# Designing a minibinder against an SCP2 domain-containing protein

The target is an SCP2 domain-containing protein from Alphaproteobacteria.

Target sequence: MGDAHAHAGAAAFEGRMDISGSGFWDLLVAAAADDADLCGKAAHARACAFAVRIDDAQHLLEFHRGVLARLEGKDLTGIRFSISGPRSEWEKVITGAIPYARAINVFHGRLRVEGDALSVLWMTPALWQLWRVSARLVGGIGHG

Starting binder: MEEFNIKVKFKPDDDEEEIKLVYKELKEFYIELIDEDDDEDSDTYYLFKYIIELLKEGLKKKK

All structures and effects on binding described here are computed, not measured.

## The strand and first helix

Trial 1 makes the binder mutations V8P and F29V. Strand residue V8 touches target E114, G115, A117 and V120, while F29, in the first helix, meets target K41, P125 and W128. Predicted binding is greatly reduced, so the starting binder remains the working design. V29 reaches only P125, and binder N5 and K7 lose their backbone hydrogen bonds to the target strand. Proline, which lacks an amide hydrogen and restricts the backbone, probably disturbs this pairing.

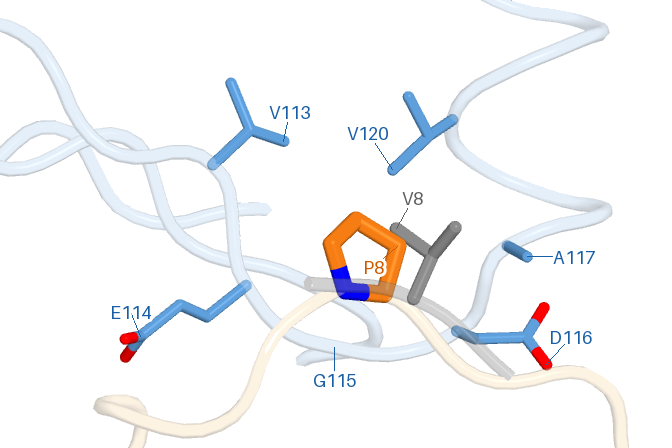
V8P near target V113, G115, A117 and V120, with the old side chain gray, the new one orange and target residues blue. Each close-up shows one of several predicted models, with close polar atoms joined by dashes; some don't hold up in repeat predictions, and the text doesn't count them.

Trial 2 combines K7M and E18Y. The K7 backbone pairs with target V113 and G115; E18 forms a salt bridge with target R46, touches L118 and hydrogen-bonds to W122. The pair is predicted to weaken binding greatly and is dropped. No reliable bound arrangement emerges, so contacts cannot explain the result.

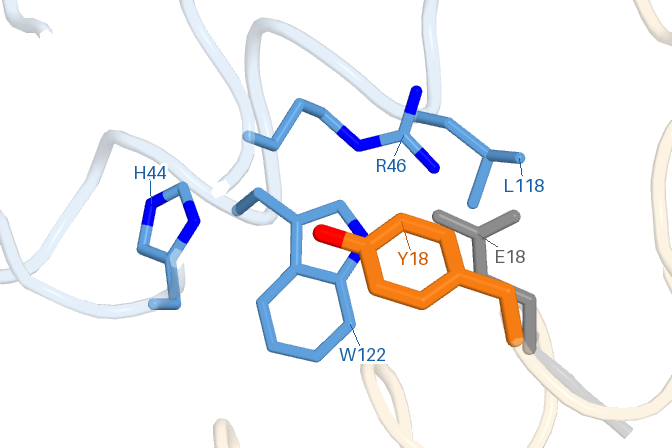
E18Y, overlaid on the earlier pose, with target H44, R46, L118 and W122.

Trial 3 introduces I6L and E25Y. I6 only grazes target I104 and V113, and E25 rests against target W122. Predicted binding is improved, and both mutations enter the working design. L6 settles against I104 and V113, while Y25 contacts target H44, W122 and P125 and hydrogen-bonds to the K41 backbone. Leucine's shape and tyrosine's broad, hydroxyl-tipped ring may each fill their sites better.

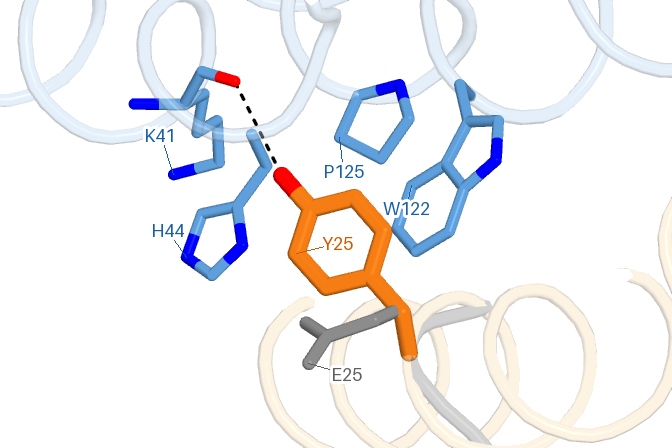
E25Y with target K41, H44, W122 and P125.

## The N-terminal segment and first helix

Trial 4 tests F4M and E18P. F4 lies against target I104 and N105; in the current model, E18 contacts target L118 and W122. Predicted binding falls sharply, and neither is kept. The binder shifts, M4 moves to target V106 and F107, and P18 makes no lasting contact. Binder E3 and N5 lose backbone bonds to V106 and I104, respectively, although N5 finds new partners. Both the missing ring and a proline in the helix could contribute.

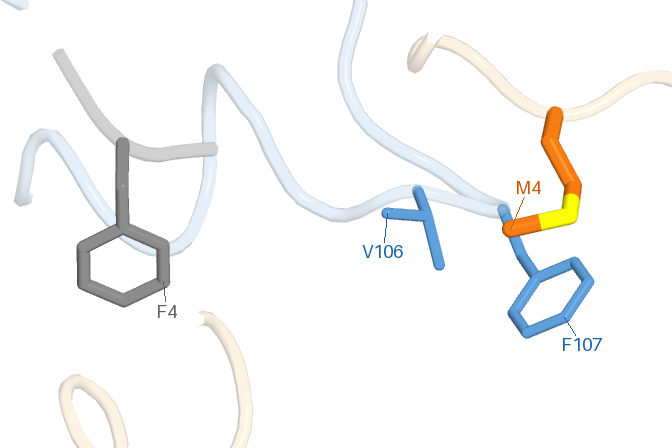
F4M with target V106 and F107, the old binder overlaid on the new pose.

Trial 5 pairs F4R with F29M, replacing the rings that meet target I104 and N105 and target K41, P125 and W128. This is predicted to weaken binding greatly and is discarded. R4 merely brushes target V106, and M29 retains only P125. The same E3 and N5 backbone bonds disappear, suggesting that F4 helps position the binder's N-terminal segment.

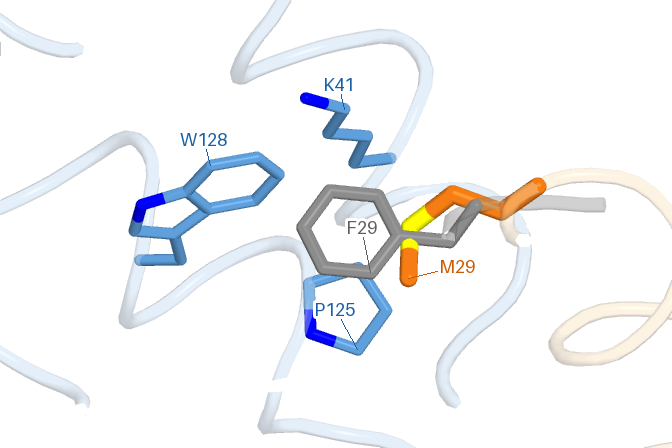
F29M with target K41, P125 and W128.

Trial 6 makes L6V and V22F. L6 contacts target I104 and V113, and V22 contacts target L121 and W122. Predicted binding is far weaker, and the working design stands. The model gives no dependable placement; valine may be too short or phenylalanine too bulky, but no contacts are available to decide.

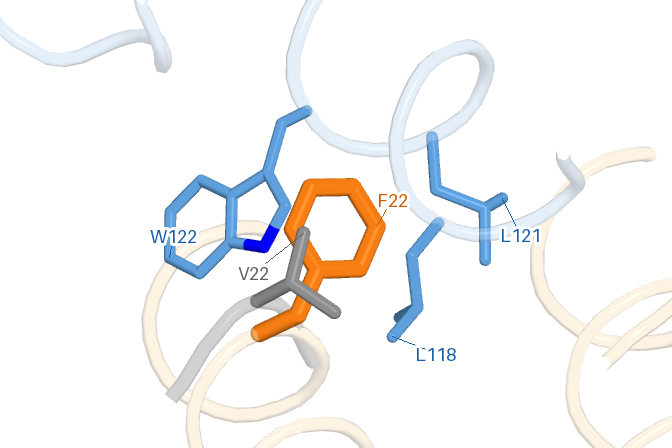
V22F with target L118, L121 and W122.

Trial 7 introduces M1S and K7D. M1 has no stable target contact, while K7 lies beside target R112 and E114 and pairs with the V113 and G115 backbone. The mutations are predicted to strengthen binding, and both are carried forward. S1 remains free of steady contacts. D7 preserves the pairing and forms a salt bridge with R112. This charge match plausibly outweighs repulsion from nearby E114, though K7D is not tested alone.

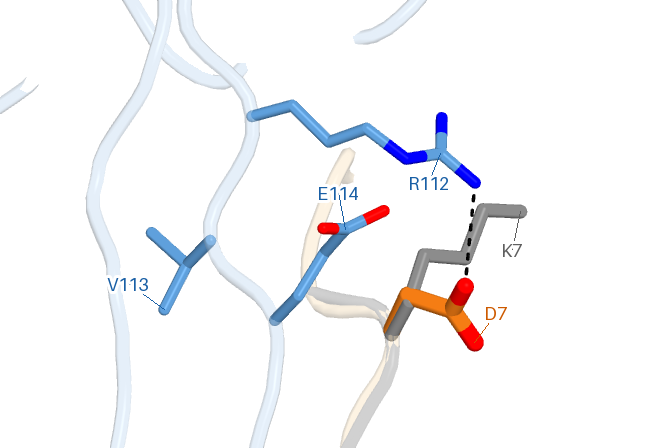
K7D with target R112, V113 and E114.

## The periphery and second helix

Trial 8 tests E3G and S42E. E3 touches target V106 and hydrogen-bonds to its backbone; S42 makes no consistent contact. Predicted binding is essentially unchanged, and the pair is not adopted. G3 keeps the backbone bond and E42 finds no partner, so neither side chain seems important.

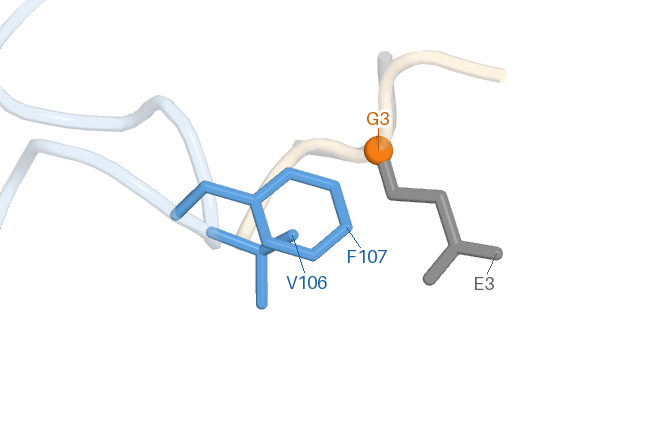
E3G with target V106 and F107.

Trial 9 combines D37Y and T44V. Binder D37 has no regular partner, while T44, in the second helix, touches target W128. Predicted binding stays about the same, as does the working design. Y37 hydrogen-bonds to W128, and V44, similar in shape to threonine, keeps the existing contact. The added bond may gain little in an exposed loop.

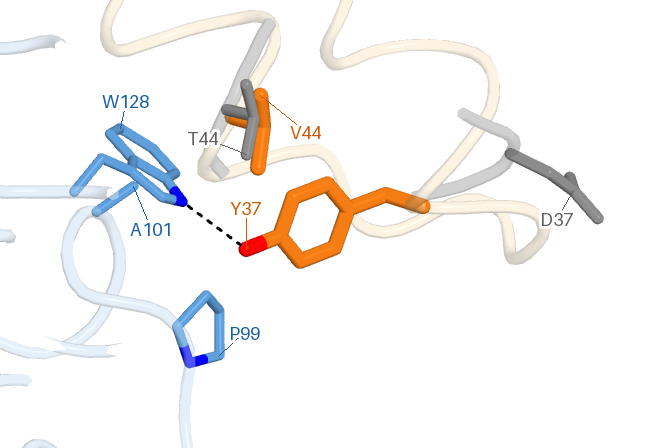
T44V and D37Y with target P99, A101 and W128.

## Contacts around target L121 and W122

Trial 10 pairs D37Y with V22L, changing the unengaged loop residue and the valine against target L121 and W122. There is little change in predicted binding, and neither is retained. L22 keeps both partners, and Y37 now touches target R132, while binder F10 loses L121. Position 22 apparently accommodates a slightly larger aliphatic residue.

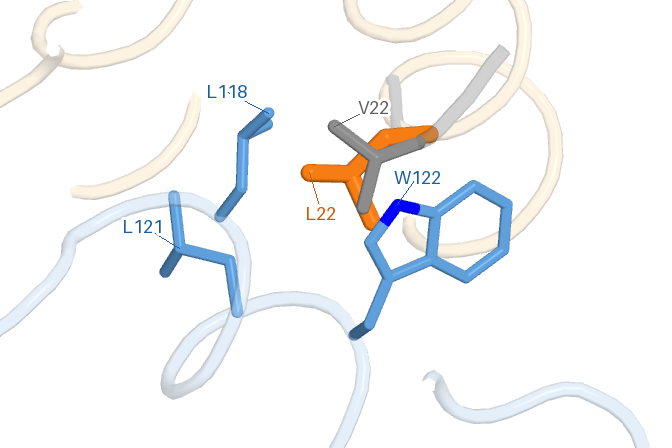
V22L with target L118, L121 and W122.

Trial 11 makes E18K and Y25D. E18 engages target R46, L118 and W122, while Y25 spans target K41, H44, W122 and P125. Predicted binding is reduced, and both are rejected. K18 still touches L118 and W122 but loses the salt bridge and hydrogen bond; D25 offers only a hydrogen bond to W122. Charge reversal near R46 and loss of the ring are both plausible costs.

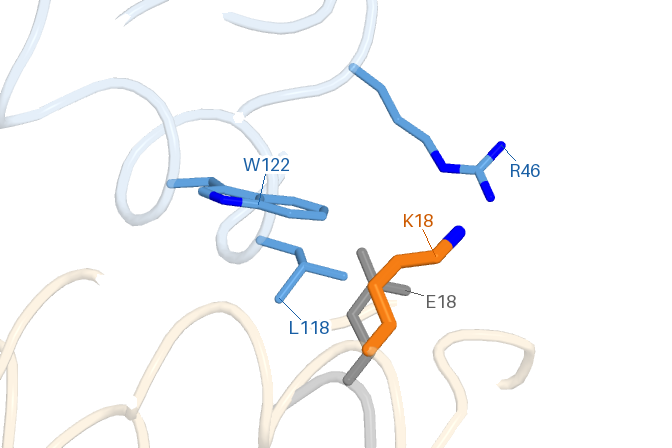
E18K with target R46, L118 and W122.

Trial 12 tests V8I and V22L. V8 sits against target G115, A117 and V120, and V22 against target L121 and W122. Predicted binding is about level, so the working design is kept. I8 additionally reaches L121 and L22 holds its contacts, but binder L26 loses L121 and the bridge from binder K11 to target D116 disappears. The extra bulk seems to redistribute contacts without net benefit.

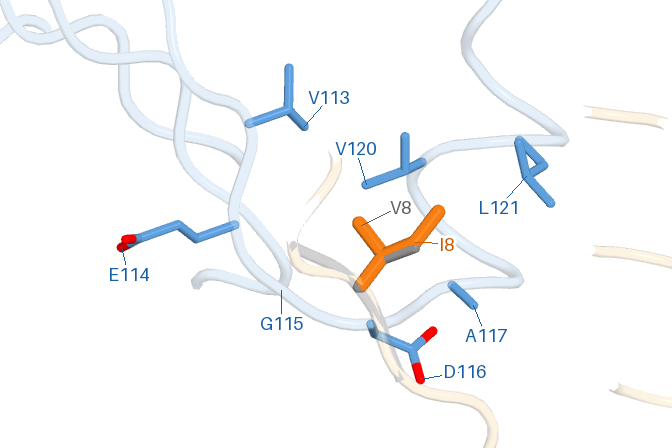
V8I with target G115, A117, V120 and L121.

## Strand side chains and the helical face

Trial 13 introduces N5I and V8Y. N5 pairs with the backbone of target I104 and V113, touches V106 and R112, and hydrogen-bonds to the L111 backbone. V8 meets target G115, A117 and V120. Predicted binding drops steeply, and the pair is set aside. I5 keeps the pairing but loses the L111 bond, while Y8 adds target V113 and L121. The lost polar bond or crowding by tyrosine may outweigh the wider contact.

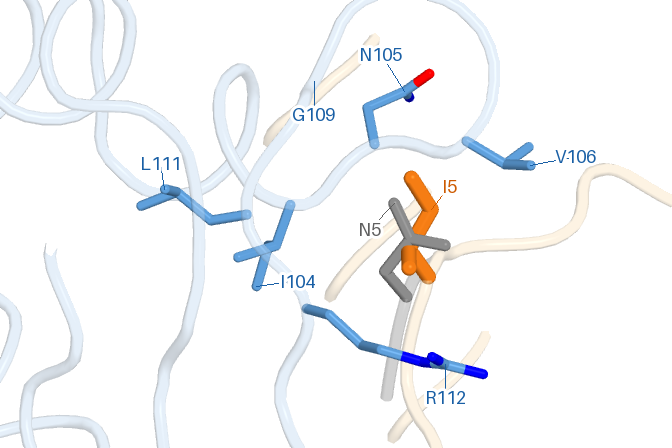
N5I with target I104, V106, L111 and R112.

Trial 14 combines L26M and L33K. L26 touches target L121 and P125, and L33 touches target W128. Predicted binding hardly changes, and neither is carried forward. M26 keeps only P125. K33 still meets W128, probably through its hydrocarbon stem, despite the like charge of nearby target R132.

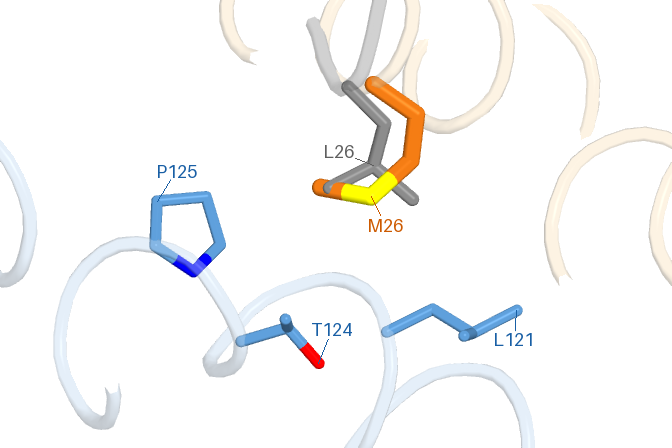
L26M with target L121, T124 and P125.

Trial 15 makes L6Q and T44V. L6 rests against target I104 and V113, and T44 against target W128. These mutations are predicted to weaken binding and are not kept. V44 maintains its contact, but Q6 leaves the hydrophobic patch and only skims target R112. Binder E2, E3 and F4 lose interactions with target N105 and V106. Because T44V appears tolerated in trial 9, the polar glutamine is the likelier cause.

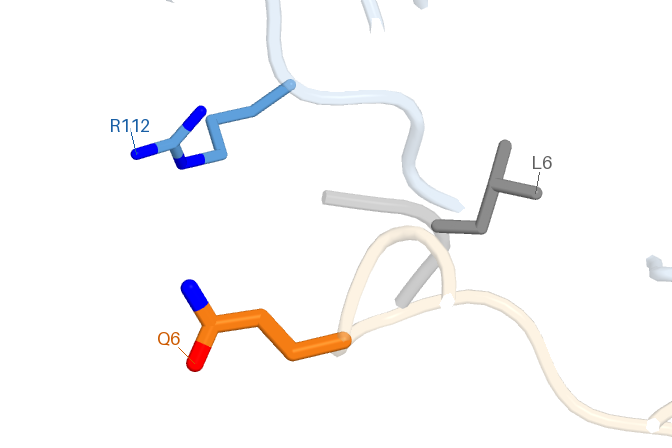
L6Q with target R112, the old binder overlaid on the new pose.

Trial 16 tests L21W and F29L. L21 touches target W122, while F29 meets target K41, P125 and W128. Predicted binding is broadly unchanged, leaving the working design in place. W21 adds target H44, and L29 keeps only P125. Either the effects offset each other or the F29 ring is dispensable, which would point to V8P and F4R as the main costs in trials 1 and 5.

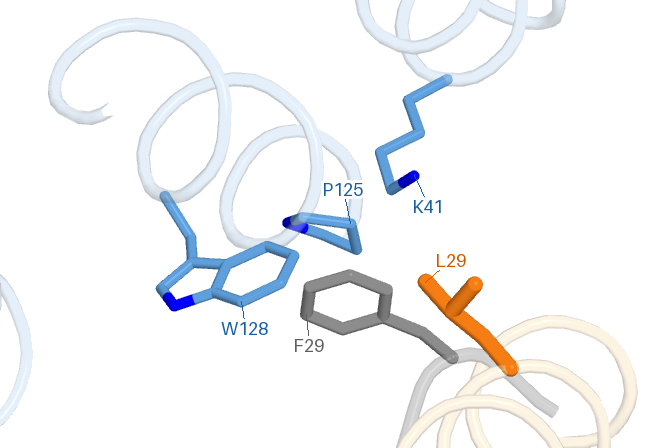
F29L with target K41, P125 and W128.

Trial 17 pairs E18W with L55D. E18 engages target R46, L118 and W122, and L55, in the second helix, touches target L121. Predicted binding is greatly reduced, and both are discarded. With no trustworthy complex to inspect, the cause is uncertain, though losing a salt bridge and placing a charge against leucine could each be costly.

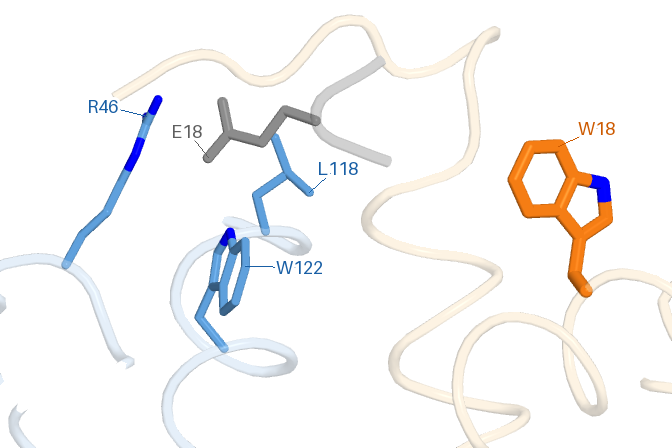
E18W, overlaid on the earlier pose, with target R46, L118 and W122.

## What the target favors

The best design comes from trial 7 and carries M1S, I6L, K7D and E25Y. Its interface is modelled with confidence, and predicted binding is improved over the start.

Final binder: SEEFNLDVKFKPDDDEEEIKLVYKYLKEFYIELIDEDDDEDSDTYYLFKYIIELLKEGLKKKK

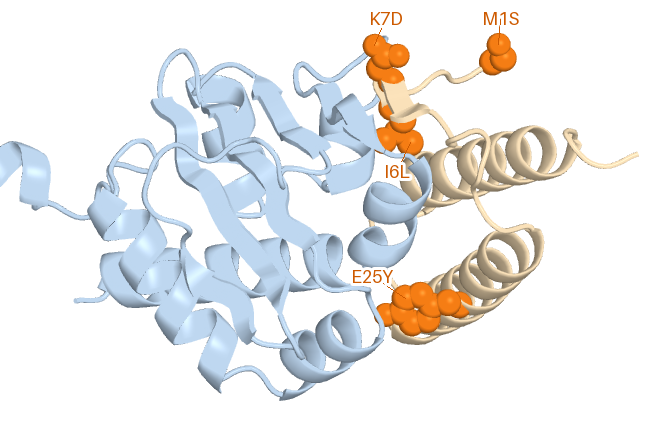
The final complex, with the target pale blue, the binder pale orange and side chains that differ from the start as orange spheres.

The predictions favor a binder whose residues 3 to 9 run along the target backbone, hydrogen-bonding to I104, V106, V113, G115 and A117. Preferred side chains there are phenylalanine at 4, asparagine at 5, leucine at 6 against target I104 and V113, aspartate at 7 facing target R112, and valine or isoleucine at 8.

In the first helix, they favor glutamate at 18 near target R46 and W122, valine or leucine at 22, and tyrosine at 25 between target H44, W122 and P125. Binder F10, L47, I51 and L55 add hydrophobic cover around target L118, I104, W128 and L121, though these positions are largely untested. Binder positions 3, 21, 26, 29, 33, 37, 42 and 44 tolerate some substitution without predicted gain.

The models argue against proline in the strand or first helix, a polar residue at 6, large rings at 8 or 22, replacing F4 or E18, and a charge at 55. Since every mutation is tested with a partner, these preferences for individual positions remain inferences.